Q: The target is a DUF3237 domain-containing protein: MRPEHLCDVEWRYDLLHEVGASGPGDGQYYGQGTAILTGRLAGVARWSNFPRARAGYTFPDARGAIETAGGGLVLFTLRGLSNLTDGAGIHVMTFQTDHDEYLWLNEVIALGEGSLDARRRALSMRYYSCHVEYRPLIPDV

The starting design is a 65-residue minibinder: DELEEAFEEILKGVDIPEDLKNFLRYLFRRFLKRFSSSDPSDDDKENFLRQFAEFVEDIADFARR

Here is the predicted structure of the unmutated complex.
């Protein structure tokens, strides 16, 4: 299995709320925003994120929808971790869609790397598709 | 070191392709070095390892589908 470039994504928060004021880099958050995707998966996304922060790291827990440039809808989930000091992050994304052009995404796990652009309050991420072999949901008896 | 050993034990315990484990090692190498250099408490180490274990289990669950 070889990772292959999937897309570059510019994530932008529209809002971010903090709960549990234990100090900087420690808490629970709700955020939402948009994203612009370019590459083999291209379009615009809207999302919500429930990150936790501890010891200078954040742990995103996001879900969203991508309106693809080809006119499809692709849902995603996103988990990961990011360093709050330098903004470096690692993500995993999975997808669900019934749009014929993007059915292959249902079998893709995407791993991403990138960083925070503090001036723009945005994350710039590059994602790589990692294909896994198909396994039936109901084993053949 | 202790943190790096626990990281490897989590990867050994998950049923995903070795090439994917190697990519995860590549991606996480920078995080492990930086995290260790910050002199984290035992509680912070435990939280990091728990989050990493959840991260790789999500990958393993997908791979089993």

Where do they meet?

A: Binder helices 2 and 3 lie across the target's strands, covering a hydrophobic patch that includes Leu81, Ile90, Val92, Ile109 and Leu111. Around it sit charged target residues such as Arg52, Arg79 and Asp86. All structures and binding outcomes here are computed, and none is measured.

Q: Each step edits the parent, the best binder so far. What happens with Pro17→Val?

A: Pro17 sits in a binder loop and only grazes target Met1. The edit underperforms in silico. The variant has no reliable pose, so contacts cannot explain why, though proline's rigidity may help shape the loop leading into helix 2.

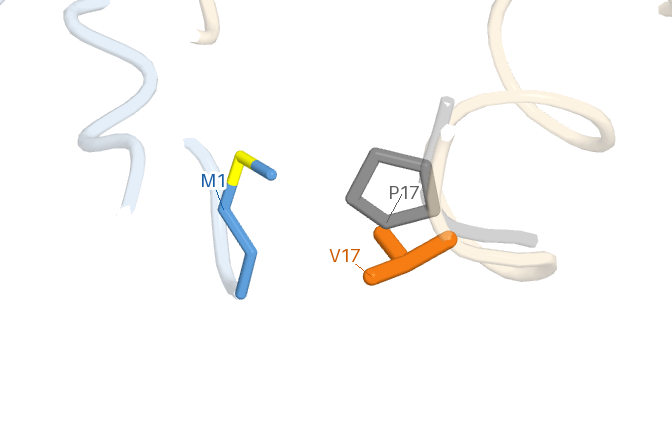
Pro17→Val overlaid on the parent's pose, with the old side chain gray, the new one orange and target Met1 blue. The close-ups each come from a single predicted structure, whose polar contacts are dashed; the text goes by what most predictions agree on, which may be fewer bonds.

Q: What about Ile59→Arg?

A: Ile59, on binder helix 3, rests against target Val92 and Ile109. Arginine is predicted to destabilize the complex. Its placement is uncertain, but a long, charged side chain probably fits poorly against hydrophobic residues that cannot make up for the water it sheds.

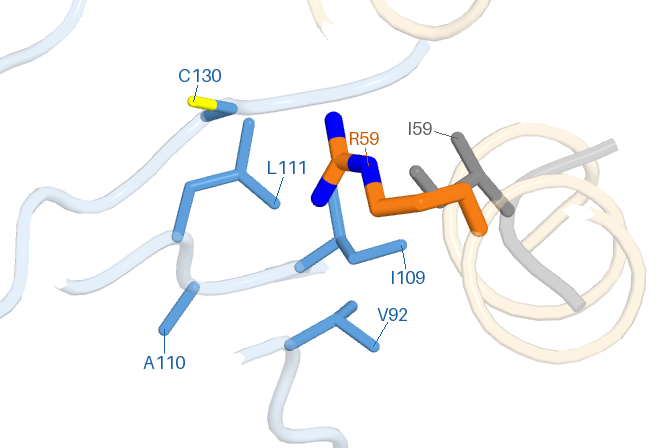
Ile59→Arg overlaid on the parent's pose, with target Val92, Ile109 and Leu111.

Q: How does Asp19→Trp fare?

A: Asp19, on binder helix 2, makes only glancing contact with target Met1. The edit is strongly disfavored by the calculation, and no dependable pose emerges. So slight a contact does not explain so large a loss; perhaps this position needs a polar side chain facing water.

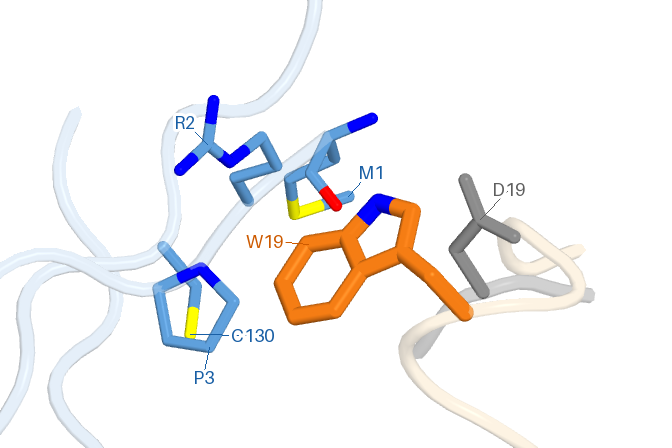
Asp19→Trp overlaid on the parent's pose, with target Met1, Arg2, Pro3 and Cys130.

Q: And Phe62→Glu?

A: Phe62, on binder helix 3, lies against target Thr94, Glu107, Val108, Ile109 and Val132. The prediction is essentially unchanged, so the parent stays. Glutamate retains target Thr94 and Ile109, while binder Phe28 loses target Leu81 and Ile90. The ring apparently contributes less than its broad contact suggests.

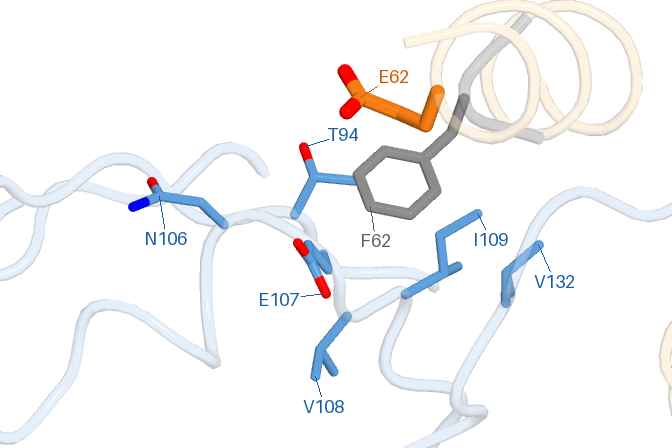
Phe62→Glu with target Thr94, Glu107, Ile109 and Val132.

Q: What does Asp19→Glu do?

A: It lengthens the acidic side chain that brushes target Met1. The variant performs on a par with the parent in silico and is not kept. Glutamate now rests on Met1, and binder Gln51 gains a hydrogen bond to target Arg52. Preserving the charge may be why this edit is tolerated where tryptophan is not.

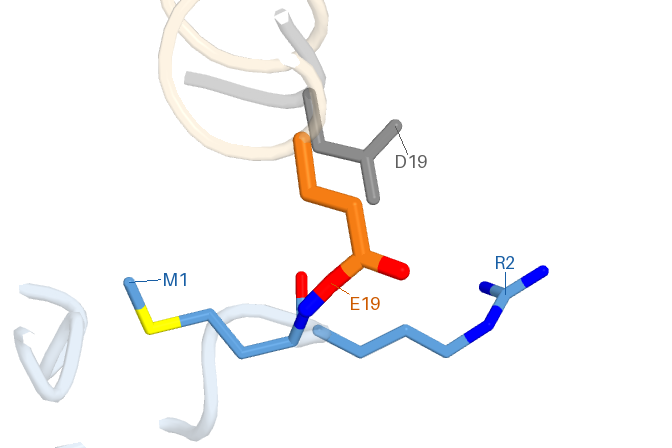
Asp19→Glu with target Met1 and Arg2.

Q: What comes of Asn47→Asp?

A: Asn47, on binder helix 3, leans on target Arg54. The calculation is indifferent, and asparagine stays. Aspartate touches the same arginine without forming a salt bridge, which may be why the complementary charge brings no benefit.

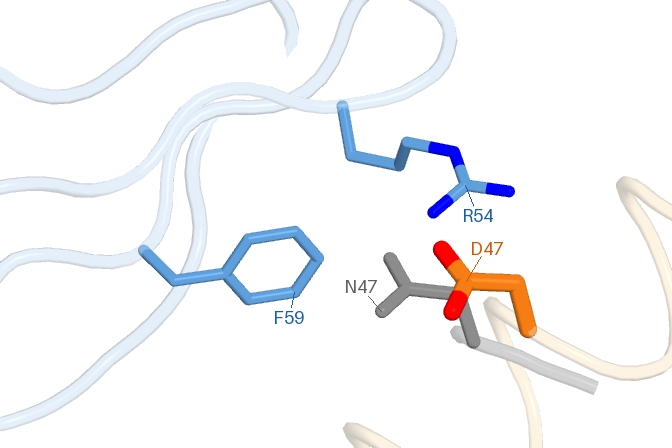
Asn47→Asp with target Arg54 and Phe59.

Q: How about Arg34→Leu?

A: Arg34, on binder helix 2, lies against target Asp86 and forms a salt bridge with it. Leucine is predicted to destabilize the complex. The variant cannot be placed with confidence, but a neutral side chain cannot keep that charge pair, which is the likely cost.

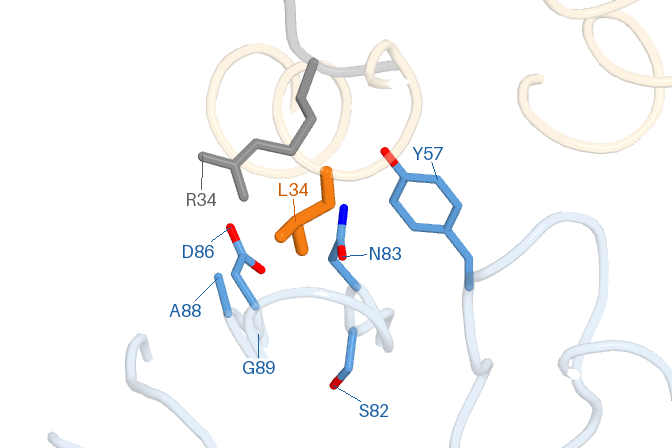
Arg34→Leu overlaid on the parent's pose, with target Tyr57, Asn83, Asp86 and Ala88.

Q: And Ala63→Gly?

A: Ala63, near the end of binder helix 3, scarcely reaches target Val132 and Arg135. The step is neutral in silico, leaving the parent in place. Glycine still skims Val132, and binder Phe55 trades target Arg79 for Leu111. This methyl group seems to matter little.

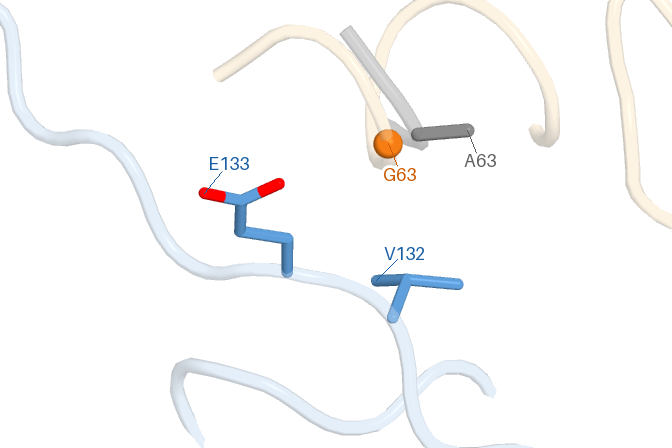
Ala63→Gly with target Val132 and Glu133.

Q: What happens with Arg34→Glu?

A: This reverses the charge of the binder residue paired with target Asp86. It is disfavored by the calculation and yields no trustworthy pose. Glutamate could repel Asp86, but since leucine also underperforms, the simplest inference is that losing the salt bridge hurts both variants.

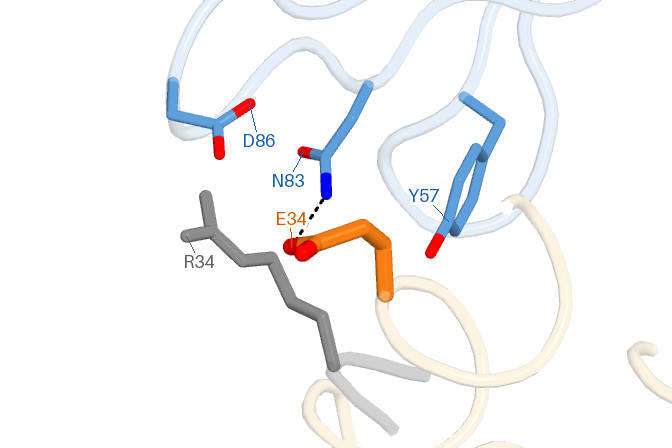
Arg34→Glu with target Tyr57, Asn83 and Asp86.

Q: What about Phe23→Leu?

A: Phe23, on binder helix 2, nestles among target Pro3, Leu111, Tyr128 and Cys130. Leucine underperforms in silico. Its contacts are unresolved, but although it is hydrophobic, it probably cannot fill the space that the broad, flat ring occupies.

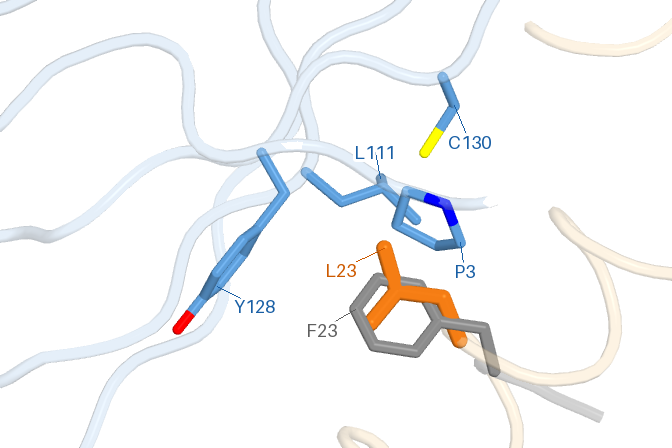
Phe23→Leu with target Pro3, Leu111, Tyr128 and Cys130.

Q: How does Asp19→Leu compare with the parent?

A: The parent's aspartate is just within reach of target Met1. Leucine is predicted to destabilize the complex severely, with no reliable pose to inspect. Both hydrophobic replacements fare badly while glutamate is tolerated, suggesting a need for negative charge, or at least polarity. Acidic residues often support the start of a helix, which could matter here.

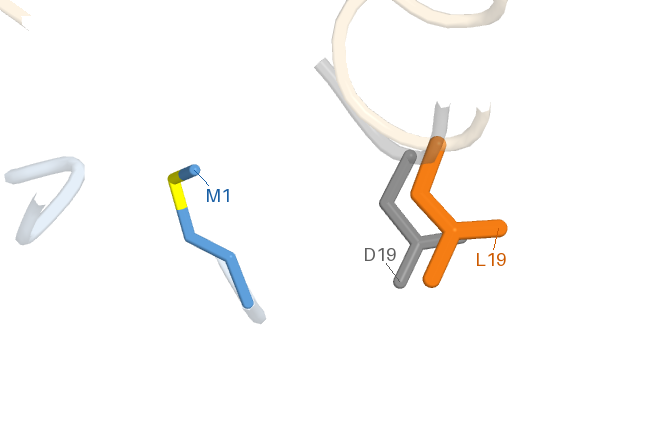
Asp19→Leu overlaid on the parent's pose, with target Met1.

Q: What does Gln51→Val do?

A: Gln51, on binder helix 3, contacts target Phe59. The computed outcome is about the same, so glutamine remains. Valine touches target Tyr57 as well as Phe59, but binder Phe23, Leu27 and Phe28 lose target Cys130, Leu111 and Leu81, respectively. The local gain may be offset along helix 2.

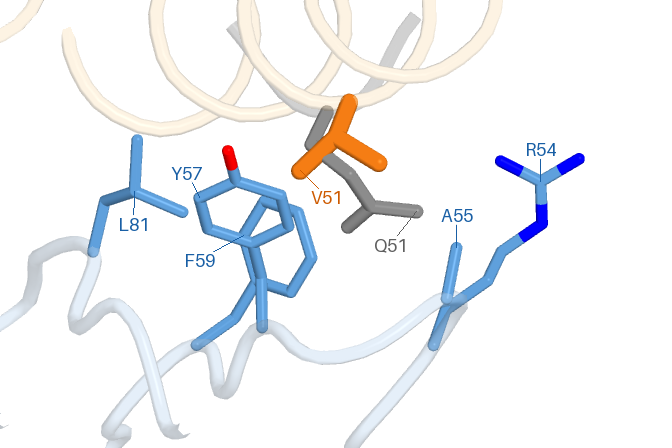
Gln51→Val with target Tyr57, Phe59 and Leu81, the parent overlaid on the new pose.

Q: And Phe62→Tyr?

A: This adds a hydroxyl to the ring lying by target Thr94, Ile109 and their neighbors. The calculation has no clear preference, and the parent stands. Tyrosine hydrogen-bonds to target Thr77 and keeps Thr94 and Ile109, but leaves Glu107, Val108 and Val132, plausibly an even exchange.

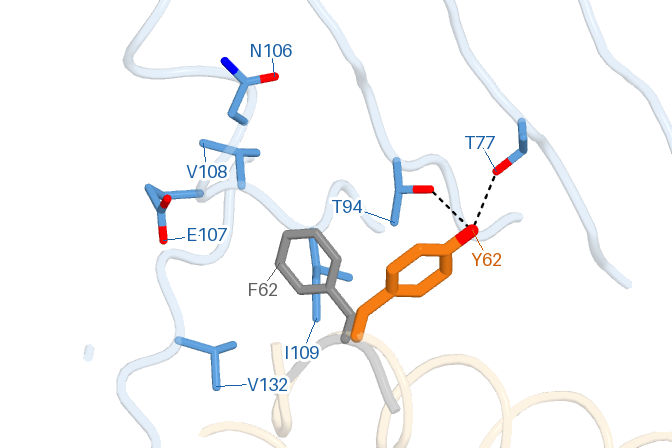
Phe62→Tyr with target Thr77, Thr94, Ile109 and Val132.

Q: What comes of Asn47→Gln?

A: The binder's asparagine sits against target Arg54. The longer amide matches the parent in silico and is not carried forward. It contacts target Phe59 instead. Together with the aspartate result, this suggests that the position accepts several polar side chains.

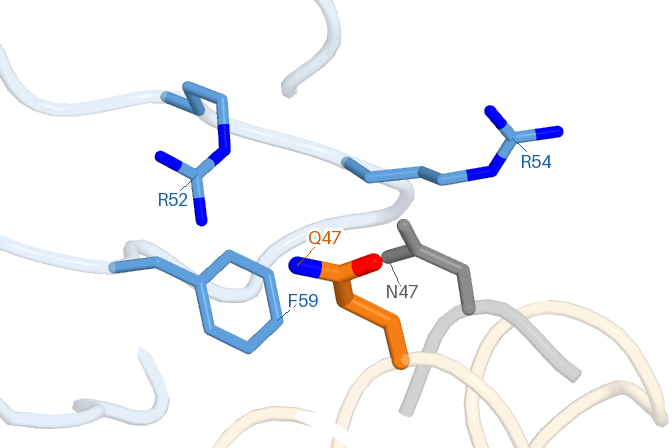
Asn47→Gln with target Arg52, Arg54 and Phe59.

Q: How about Phe62→Met?

A: The parent's ring spans target Thr94, Glu107, Val108, Ile109 and Val132. Methionine is predicted to stabilize the complex, and this variant becomes the parent. It lies along target Thr77, Val92, Met93 and Thr94. Among other shifts, binder Leu20 moves from target Met1 to Leu111, and binder Phe28 loses target Leu81 and Ile90. A flexible, nonpolar chain may follow these strands better than either an aromatic ring or glutamate.

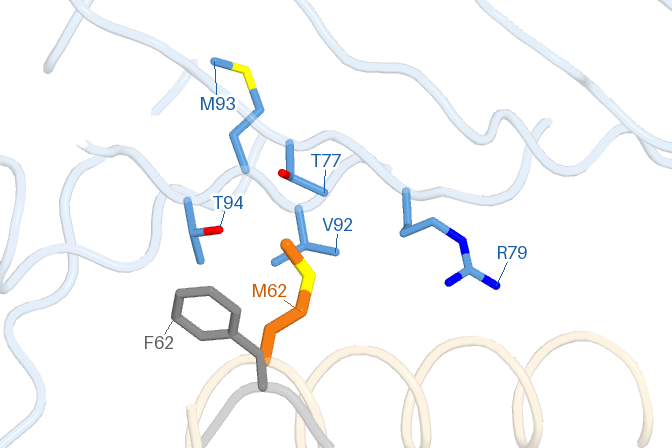
Phe62→Met with target Thr77, Val92, Met93 and Thr94, the earlier binder overlaid on the new pose.

Q: What happens with Gln51→Ala?

A: In this parent, Gln51 touches target Tyr57 and Phe59. Alanine is favored by the calculation and is carried forward with Met62. It keeps those aromatic neighbors and adds target Leu81, while binder Asp15 gains a salt bridge to target Arg135. Being small and well suited to helices, alanine may let helix 3 settle in a way that glutamine and branched valine do not, although valine was assessed in an earlier parent.

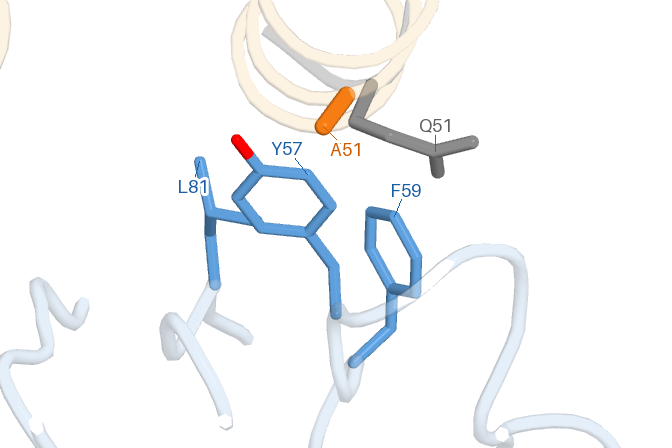
Gln51→Ala with target Tyr57, Phe59 and Leu81.

Q: And Met62→Glu?

A: Binder Met62 now contacts target Thr77, Arg79, Val92, Met93 and Thr94. Glutamate underperforms in silico, so methionine stays. Of those target residues, glutamate keeps only Val92 and Thr94, hydrogen-bonding to the latter, and binder Asp15 loses its salt bridge. The new bond probably cannot repay the lost packing. This fits glutamate's earlier tie with phenylalanine, which methionine also outperforms.

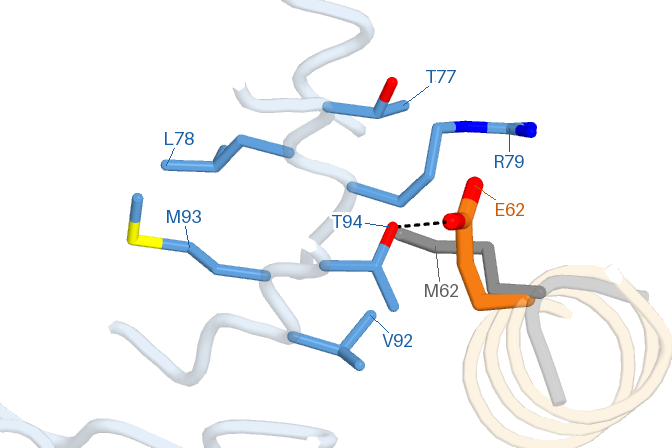
Met62→Glu with target Thr77, Arg79, Val92, Met93 and Thr94.

Q: What does Asp15→His do?

A: Asp15, in a binder loop, meets target Arg135 through a backbone hydrogen bond and the salt bridge. The prediction hardly moves, and the parent is retained. Histidine makes no persistent target contact, so this peripheral pairing seems dispensable, and its loss is unlikely to explain the previous step.

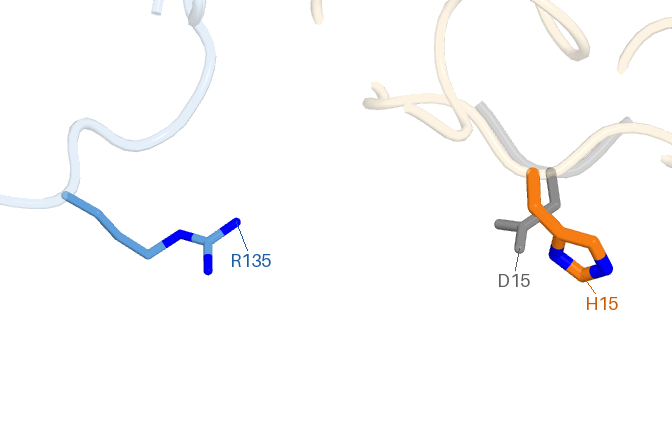
Asp15→His with target Arg135.

Q: How does Ile59→Val fare?

A: In the current parent, Ile59 rests on target Val92. Valine outperforms it in silico and is kept. The Val92 contact persists, while binder Phe23 regains target Cys130 and binder Leu27 regains target Leu111. Binder Leu24 loses that leucine, and binder Asp15 loses its salt bridge. Trimming the side chain while staying nonpolar, unlike arginine, may let the helices seat more comfortably.

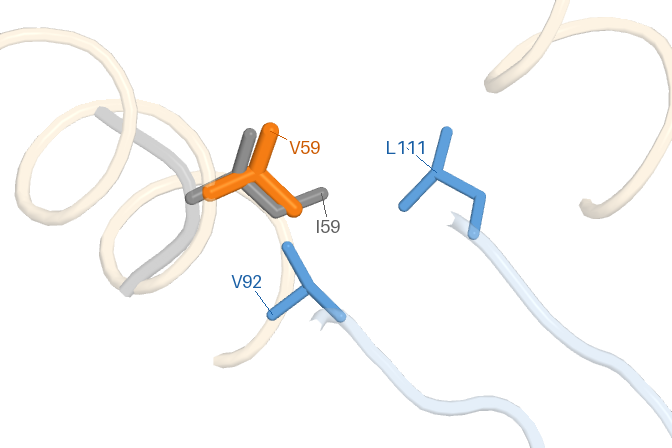
Ile59→Val with target Val92 and Leu111.

Q: Which design is best overall?

A: The one combining Phe62→Met, Gln51→Ala and Ile59→Val, which far outperforms the start in silico and has a confidently predicted interface. Its sequence is: DELEEAFEEILKGVDIPEDLKNFLRYLFRRFLKRFSSSDPSDDDKENFLRAFAEFVEDVADMARR

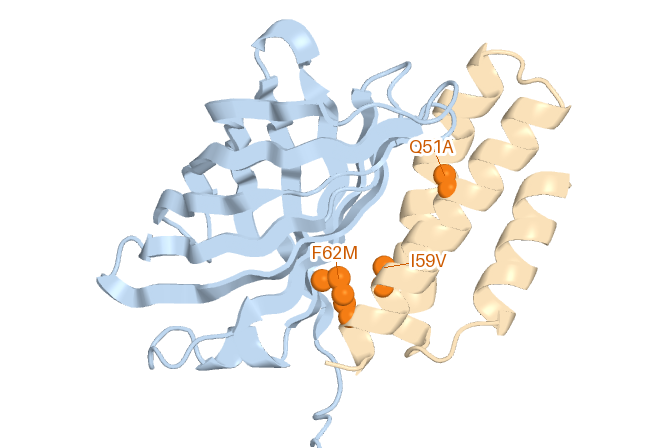
The whole final complex, with the target pale blue, the binder pale orange and side chains that differ from the start as orange spheres.

Q: What does this target want from a binder?

A: The predictions favor a closely fitted hydrophobic face with complementary charges around it. On binder helix 2, they prefer aromatic Phe23 to leucine against target Pro3, Leu111, Tyr128 and Cys130. Binder Leu27, Phe31, Phe52 and Phe55 cover the patch around target Ile90, though no edit tests them. On helix 3, the predictions favor compact or flexible nonpolar side chains: Ala51 by target Tyr57, Phe59 and Leu81, Val59 on target Val92, and Met62 across target Thr77 and Val92 to Thr94.

At the rim, they favor binder Arg34 opposite target Asp86 and an acidic residue at binder position 19. The final model also pairs binder Arg30 with target Glu113, binder Glu54 with target Arg52 and Arg54, and binder Asp58 with target Arg79, all untested by edits. Binder positions 15, 47 and 63 tolerate the replacements tried.

The edits to avoid, by these predictions, are those that make binder position 19 hydrophobic, put a charge in place of the nonpolar residue at 59 or the methionine at 62, remove the positive charge at 34, shrink Phe23, or swap the loop's Pro17 for valine.